Side-chain swaps in a minibinder against a DUF465 protein

The surface covered by the binder was an almost entirely helical face of a DUF465 domain-containing protein from Alphaproteobacteria, where aliphatic side chains lay among charged and polar ones. The binder was a helical miniprotein of 82 residues. All structures and effects on binding described here were predicted by computer, and none was measured.

Target sequence: MPDPEALAEIEQRIAIIRDNLRELVEQAAGYSGAADEELNSDRIANQQARLDALLKERDELLKQ

Starting binder sequence: GFKDYVREAERKANKAETPKGIVIVLLAVLIKAIDDPGLSDDEKEAFLQVVLSLIEERIGGDKKLEKKASELAAALYRSLTA

Folding the sequences together gives this model.
Amino acid sequence: MPDPEALAEIEQRIAIIRDNLRELVEQAAGYSGAADEELNSDRIANQQARLDALLKERDELLKQ
Amino acid sequence: GFKDYVREAERKANKAETPKGIVIVLLAVLIKAIDDPGLSDDEKEAFLQVVLSLIEERIGGDKKLEKKASELAAALYRSLTA
């Protein structure tokens, strides 16, 4: 059975990275007419990779 | 509802000044739809398909960007709903 404290900690980290992703996209979408608000696909992809790793870790923990 | 997100996506894509701008505003509307508890899971998945169709329609002339944008939208959807 998974340790409840370990699971809660991973869920909190997942929530933080999801919020980071939302913020990155919102900032990149910017304001109407913003001259240099360009999609940084590498930054968003890096956060997605971190999130995927955390989701995988959560899945492994849930198997215990 | 769902139709409102489709209209918002189309309007914002029409207002964006660059192909990369189109991609990012579509991702922003996608996130709003994913986060809306009023949409069912099926509606959220259907909205991803709308976003993918808009990417193809509006930036299909740049196949490299289109492919990257479509992959990014699908990955974002998966990352936020898993």
């Amino acid at each position: 059975m998974p340790d409840p404290e370990a699971l809660a900690e991973i869920e909190q980290r997942i929530a933080i990275i999801r919020d980071n992703l939302r913020e990155l996209v919102e900032q990149a979408a910017g304001y109407s007419g913003a001259a240099d608000e360009e999609l940084n696909s590498d930054r968003i992809a890096n956060q997605q990779a971190r999130l995927d790793a955390l989701l995988k870790e959560r899945d492994e923990l849930l198997k215990q | 509802g769902f139709k409102d997100y489709v209209r918002e996506a189309e309007r914002k894509a029409n207002k964006a000044e660059t192909p990369k701008g189109i991609v990012i505003v579509l991702l922003a509307v996608l996130i709003k739809a994913i986060d809306d508890p009023g949409l069912s899971d099926d509606e959220k998945e259907a909205f991803l398909q709308v976003v993918l169709s808009l990417i193809e329609e509006r930036i299909g002339g740049d196949k490299k960007l289109e492919k990257k944008a479509s992959e990014l939208a699908a990955a974002l959807y998966r990352s936020l709903t898993a």

At the start, binder helix 2 lay against target R22, V25, A28 and A29, while helix 4 and the chain's end covered target R18, L21, L51 and L55. Each trial made one or more swaps in the working design, meaning the best design up to that point, and was judged against it.

Trial 1 swapped L to F at position 76, and the binder was predicted to hold the target more tightly. From helix 4, the leucine had rested on target L21. The phenylalanine reached target V25 as well, and binder S79 gained a hydrogen bond to target Q48. The larger ring probably covered more of this hydrophobic patch. F76 entered the working design.

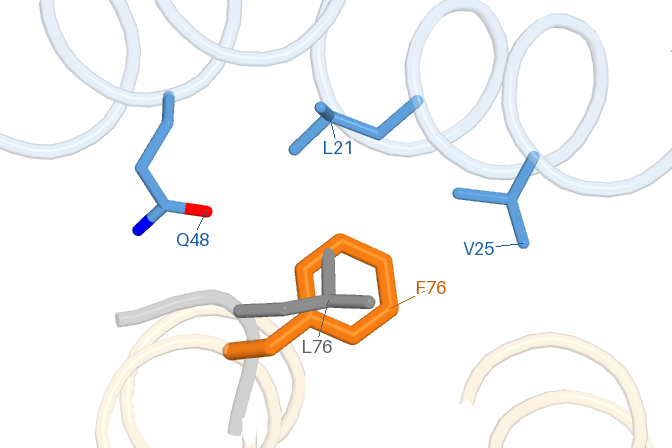
L to F at position 76, with the old side chain in gray, the new one in orange, and target L21, V25 and Q48 in blue. In every panel, a dashed line is a polar contact in that particular model; only those that persist from model to model count as bonds in the text.

Trial 2 set L to K at position 65 against the working design, and the variant bound more tightly in the prediction. Neither side chain at this helix 4 position made a lasting contact with the target, so the contacts did not explain the gain. Lysine may simply have suited a solvent-facing site better. K65 was kept.

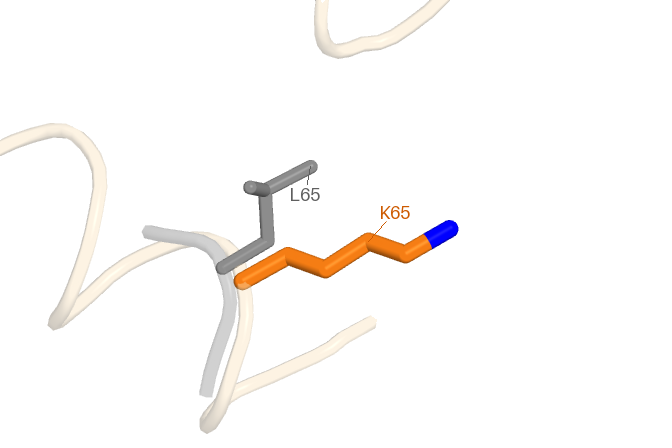
L to K at position 65, with no target residue near enough to be drawn.

Trial 3, S to Y at position 79, was expected to bind far less tightly. The serine, in helix 4, had hydrogen bonded to target Q48 and D52, touched L51, and shared a backbone hydrogen bond with R18. With tyrosine, the binder could not be placed reliably on the target. The ring was probably too large for this snug site, and S79 stayed.

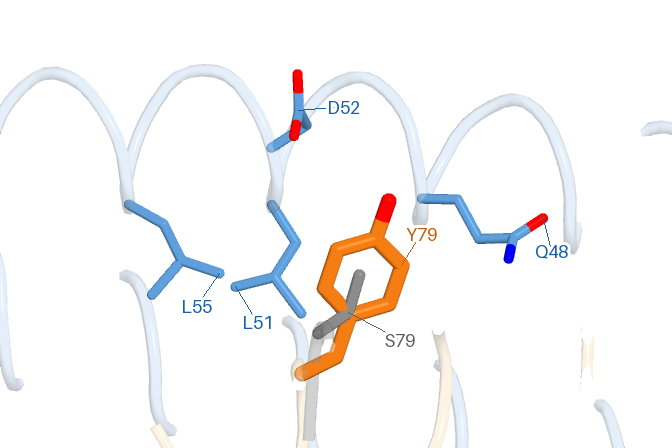
S to Y at position 79, with target Q48, L51, D52 and L55.

Trial 4 assessed L to M at position 27 together with D to S at position 35, both in helix 2, and computed binding was weaker. Methionine settled against target V25, which leucine had only grazed. Serine made a hydrogen bond to target R22 in place of the aspartate's packing and salt bridge. Losing the charge pair was a plausible cause, although the swaps were not separated. Neither was kept.

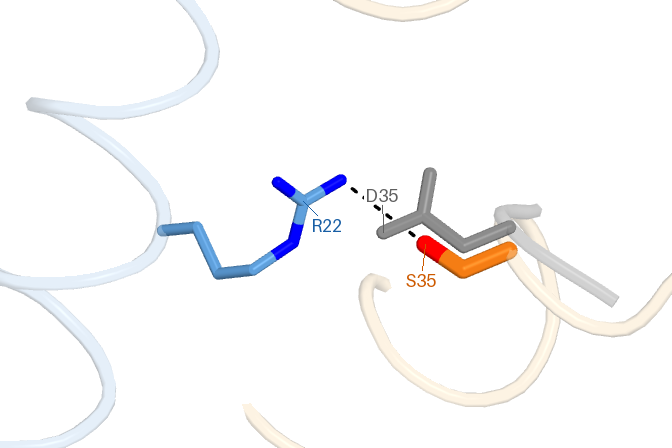
D to S at position 35, with target R22.

For trial 5, L to D at position 80 with A to V at position 82, predicted binding deteriorated. Near the end of helix 4, D80 scarcely reached target R18, where leucine had packed. The terminal V82 lost the alanine's backbone hydrogen bonds to target R18 and R58 and its contact with L55. The binder shifted, bringing its L27 onto target V25 and its K68 and L72 onto target Q48, but parting its D35 from target R22. The cost could not be assigned to either swap alone, and both were dropped.

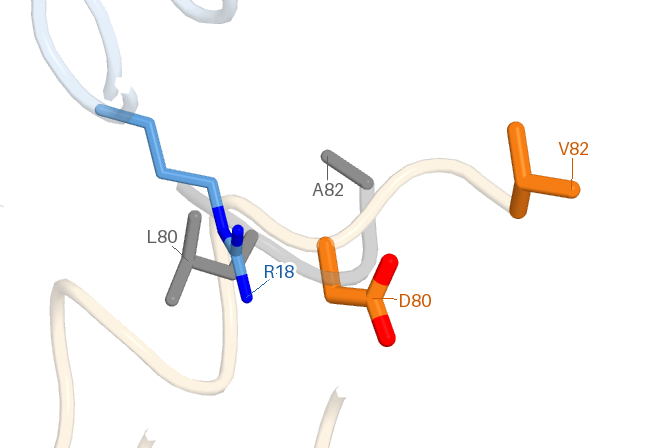
L to D at position 80 and A to V at position 82 near target R18, with the old binder laid onto the new pose.

Trial 6 combined L to M at position 27 with A to G at position 82, and the binder was modelled to bind much like the working design. M27 again lay against target V25. Glycine retained the backbone hydrogen bond to target R58 but gave up R18 and L55, and binder I24 and D35 lost some packing. Either the changes mattered little or they offset each other. The working design was unchanged.

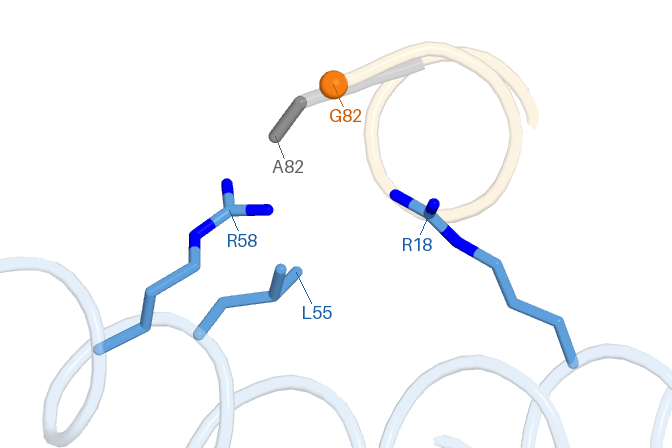
A to G at position 82, with target R18, L55 and R58.

Trial 7 compared A to L at position 82 with the working design, and the two were predicted to bind about equally. Like glycine, leucine preserved only the backbone hydrogen bond to target R58. The alanine's contacts with target R18 and L55 therefore seemed dispensable, which cast suspicion on D80 in trial 5 without settling the matter. A82 remained.

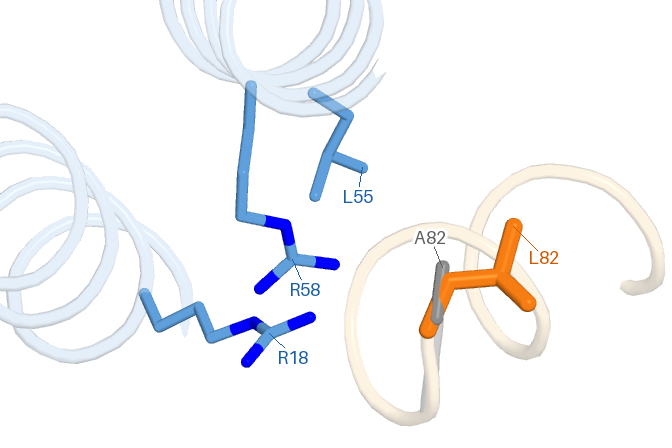
A to L at position 82, with target R18, L55 and R58.

Trial 8, I to W at position 24 with F to Y at position 76, was expected to bind much less tightly. In helix 2, I24 had sat on target V25, A28 and A29. Tryptophan left V25, stayed on the alanines and extended to target S41 and I44, while Y76 added target I44 and Q48 to the phenylalanine's contacts. Touching more of the target evidently did not ensure a better fit. Crowding by the indole or burial of the tyrosine hydroxyl might have been responsible, and both swaps were discarded.

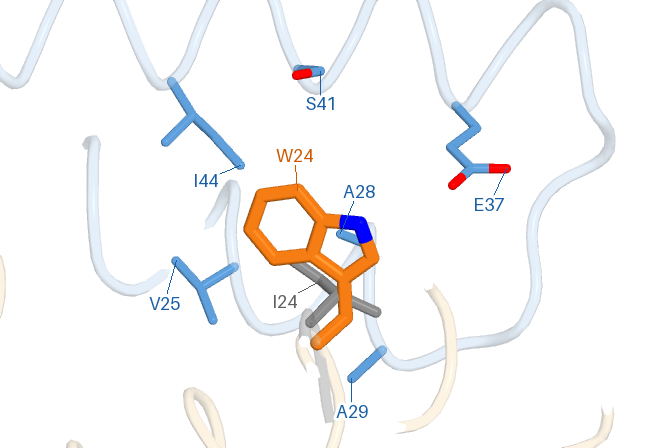
I to W at position 24, with target V25, A28, A29, E37, S41 and I44.

Trial 9 assessed V to D at position 25, in binder helix 2, and the variant bound less strongly in the model. The valine had rested on target A29, which the aspartate only brushed, and binder I24 lost its contact with target V25. A carboxylate is costly to strip of water, and an alanine methyl group presumably offered nothing in return. The valine stayed.

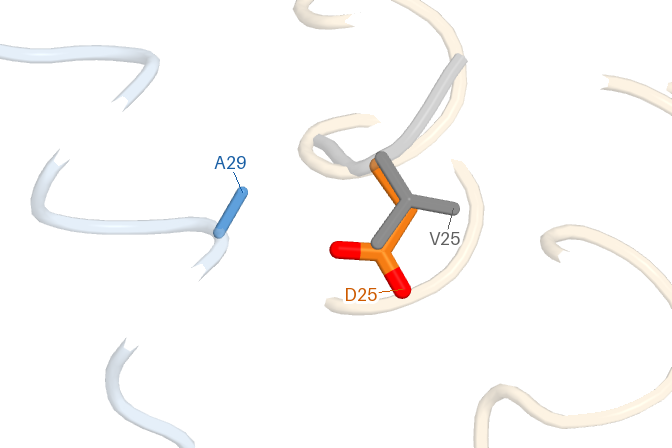
V to D at binder position 25, with target A29.

For trial 10, I to R at position 31, predicted binding deteriorated sharply. This helix 2 isoleucine had packed against target R22 and V25, whereas the arginine variant had no dependable bound arrangement. The swap likely removed a hydrophobic anchor while putting a positive charge beside target R22. I31 was retained.

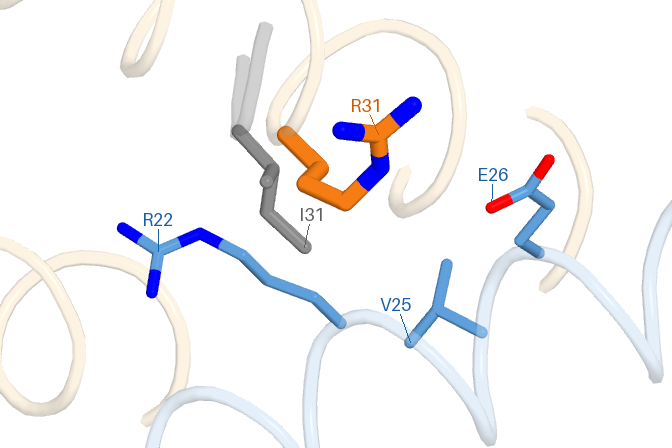
I to R at position 31, with target R22, V25 and E26.

Trial 11 swapped D to T at position 35, and the binder was predicted to hold the target far more loosely. Aspartate had formed a salt bridge with target R22, and with neutral threonine no convincing complex emerged. Together with trial 4, this suggested that the negative charge mattered. Charge alone did not explain why the serine variant suffered less, but threonine's branching or the accompanying M27 in that earlier trial could have made the difference. D35 stayed.

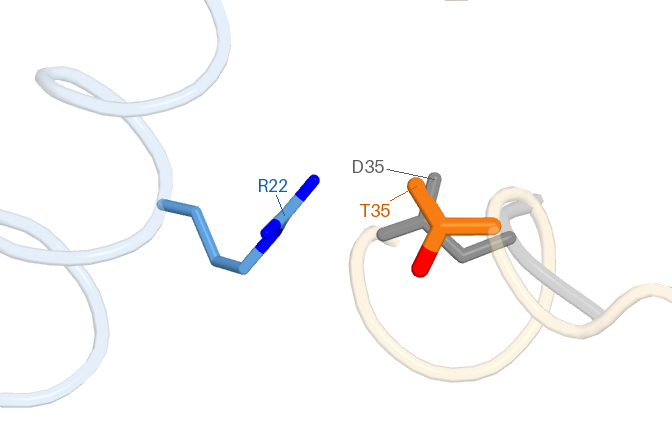
D to T at position 35, with target R22.

Trial 12 set T to S at position 81 against the working design, and the variant was computed to bind more weakly. Both residues, at the end of helix 4, made only glancing contact with target R18. Elsewhere, binder I24 came away from target V25, but the local contacts gave no clear reason for the decline. T81 was kept.

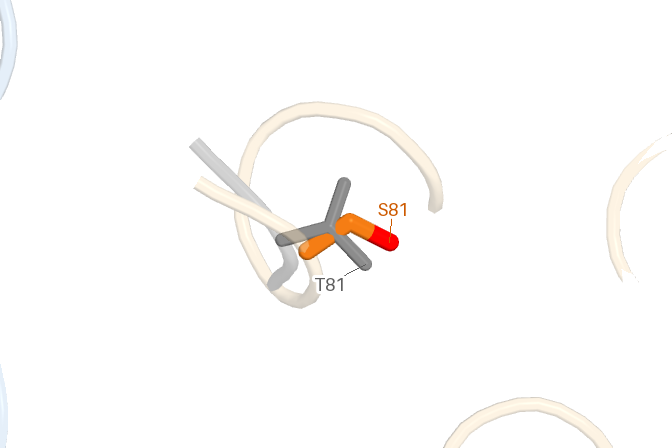
T to S at position 81, with no target residue near enough to be drawn.

Trial 13, A to W at position 28, was expected to bind about as well as the working design. The binder's alanine in helix 2 had hardly reached target V25 and A29, while tryptophan lay against both and against target E26. There seemed to be room for a large ring here but little reward for it, and the swap was not carried forward.

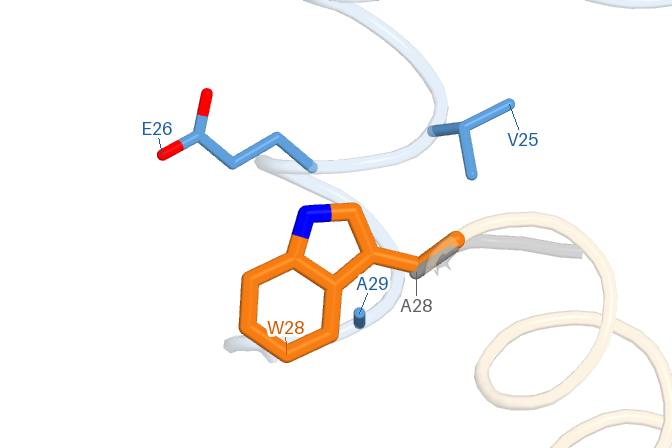
A to W at binder position 28, with target V25, E26 and A29.

Trial 14 assessed L to F at position 80, and modelled binding was stronger. Leucine had packed only against target R18, whereas phenylalanine also met target L21, R22 and L51. The ring probably filled a hollow lined by the leucines and the aliphatic stems of the arginines. That apparently outweighed the loss of binder I24's contact with target V25 and of binder S79's hydrogen bond to target D52. F80 joined the working design.

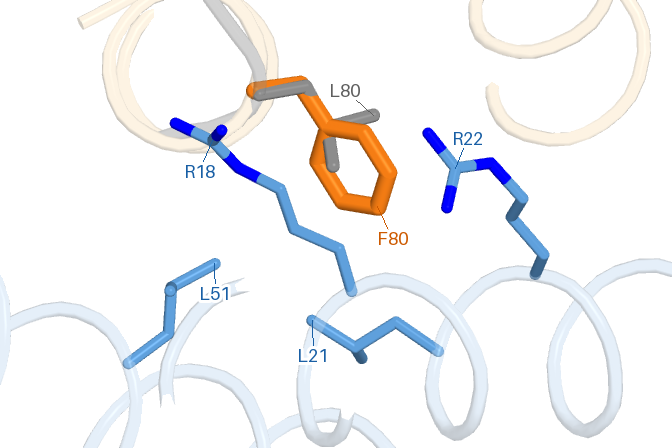
L to F at position 80, with target R18, L21, R22 and L51.

For trial 15, K to A at position 20, predicted binding improved. The lysine, early in helix 2, had formed a salt bridge with target E38, and alanine instead sat against target E37. Binder I24 gained contacts with target E37 and S41, and binder L72 with target A45. Exposed salt bridges often contribute little, and the shorter side chain may have let the helices settle closer. A20 was adopted.

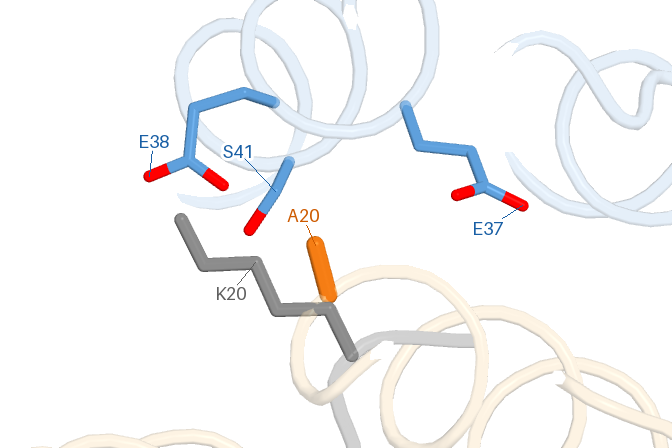
K to A at position 20, with target E37, E38 and S41.

Trial 16 paired A to Y at position 69 with F to V at position 76, both in helix 4, and the binder was predicted to grip more tightly. A69 had made no regular contact, but tyrosine hydrogen bonded to target S41. F76 had by then been touching target L21, V25, I44 and Q48, of which valine kept only Q48. Meanwhile, binder K65 formed a salt bridge with target E38, binder A20 packed against that same glutamate, and binder A75 met target Q48. The helix may have reseated, trading the ring's contacts for others along its length. Neither swap could be credited alone, and both were kept.

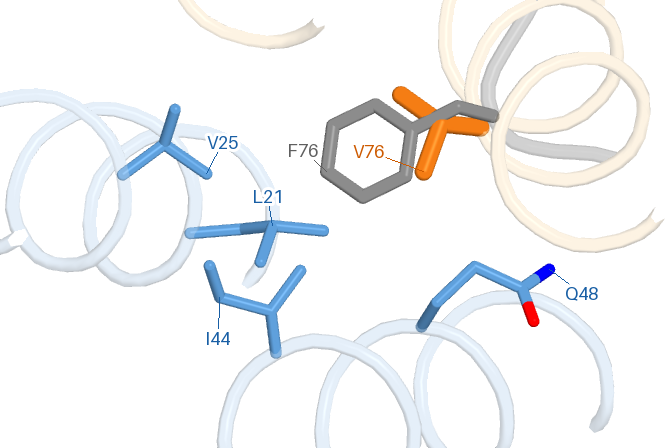
F to V at position 76, with target L21, V25, I44 and Q48.

Trial 17 compared V to T at binder position 25 with the working design, and computed binding was about the same. Threonine lost the valine's contact with target A29, and binder A75 lost a backbone hydrogen bond to target Q48. The penalty in trial 9 thus probably owed more to aspartate's charge or shape than to the missing contact. The valine remained.

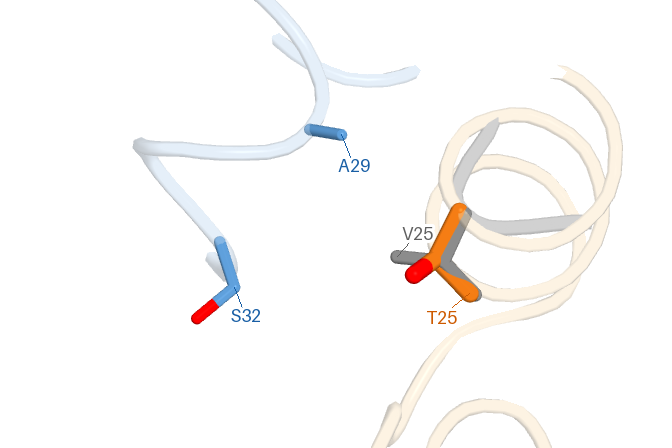
V to T at binder position 25, with target A29 and S32.

The best design overall was the one from trial 16, predicted to bind far better than the start. It differed from the start in carrying A20, K65, Y69, V76 and F80.

Final binder sequence: GFKDYVREAERKANKAETPAGIVIVLLAVLIKAIDDPGLSDDEKEAFLQVVLSLIEERIGGDKKKEKKYSELAAAVYRSFTA

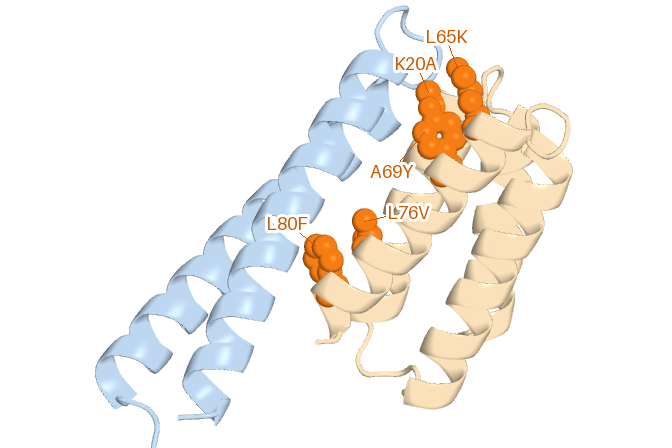
The final complex, with the target in pale blue, the binder in pale orange, and side chains that differ from the start as orange spheres.

Against this target, the predictions favored an interface carried by helices 2 and 4. On helix 2, they favored hydrophobic I31 against target R22 and V25, with acidic D35 pairing with R22. A small residue at position 20 did better than lysine beside target E37 and E38, and the best design retained aliphatic I24 over target A28 and A29. On helix 4, they favored small, polar S79 near target Q48, aromatic F80 among target R18, L21 and R22, and threonine over serine at 81. Lysine beat leucine at 65 and eventually paired with target E38. Position 76 had to be read in context: phenylalanine outdid leucine, yet valine combined with Y69, which reached target S41, did better still.

The predictions tolerated tryptophan at binder position 28, leucine at 82 and threonine at 25. They went most strongly against tyrosine at 79, arginine at 31, threonine at 35, and W24 combined with Y76. They also disfavored aspartate at 25, M27 combined with S35, and D80 combined with V82. Overall, they favored keeping the charge pair with target R22, keeping new charges off the hydrophobic contacts, and adding bulk only where the target appeared to have room for it.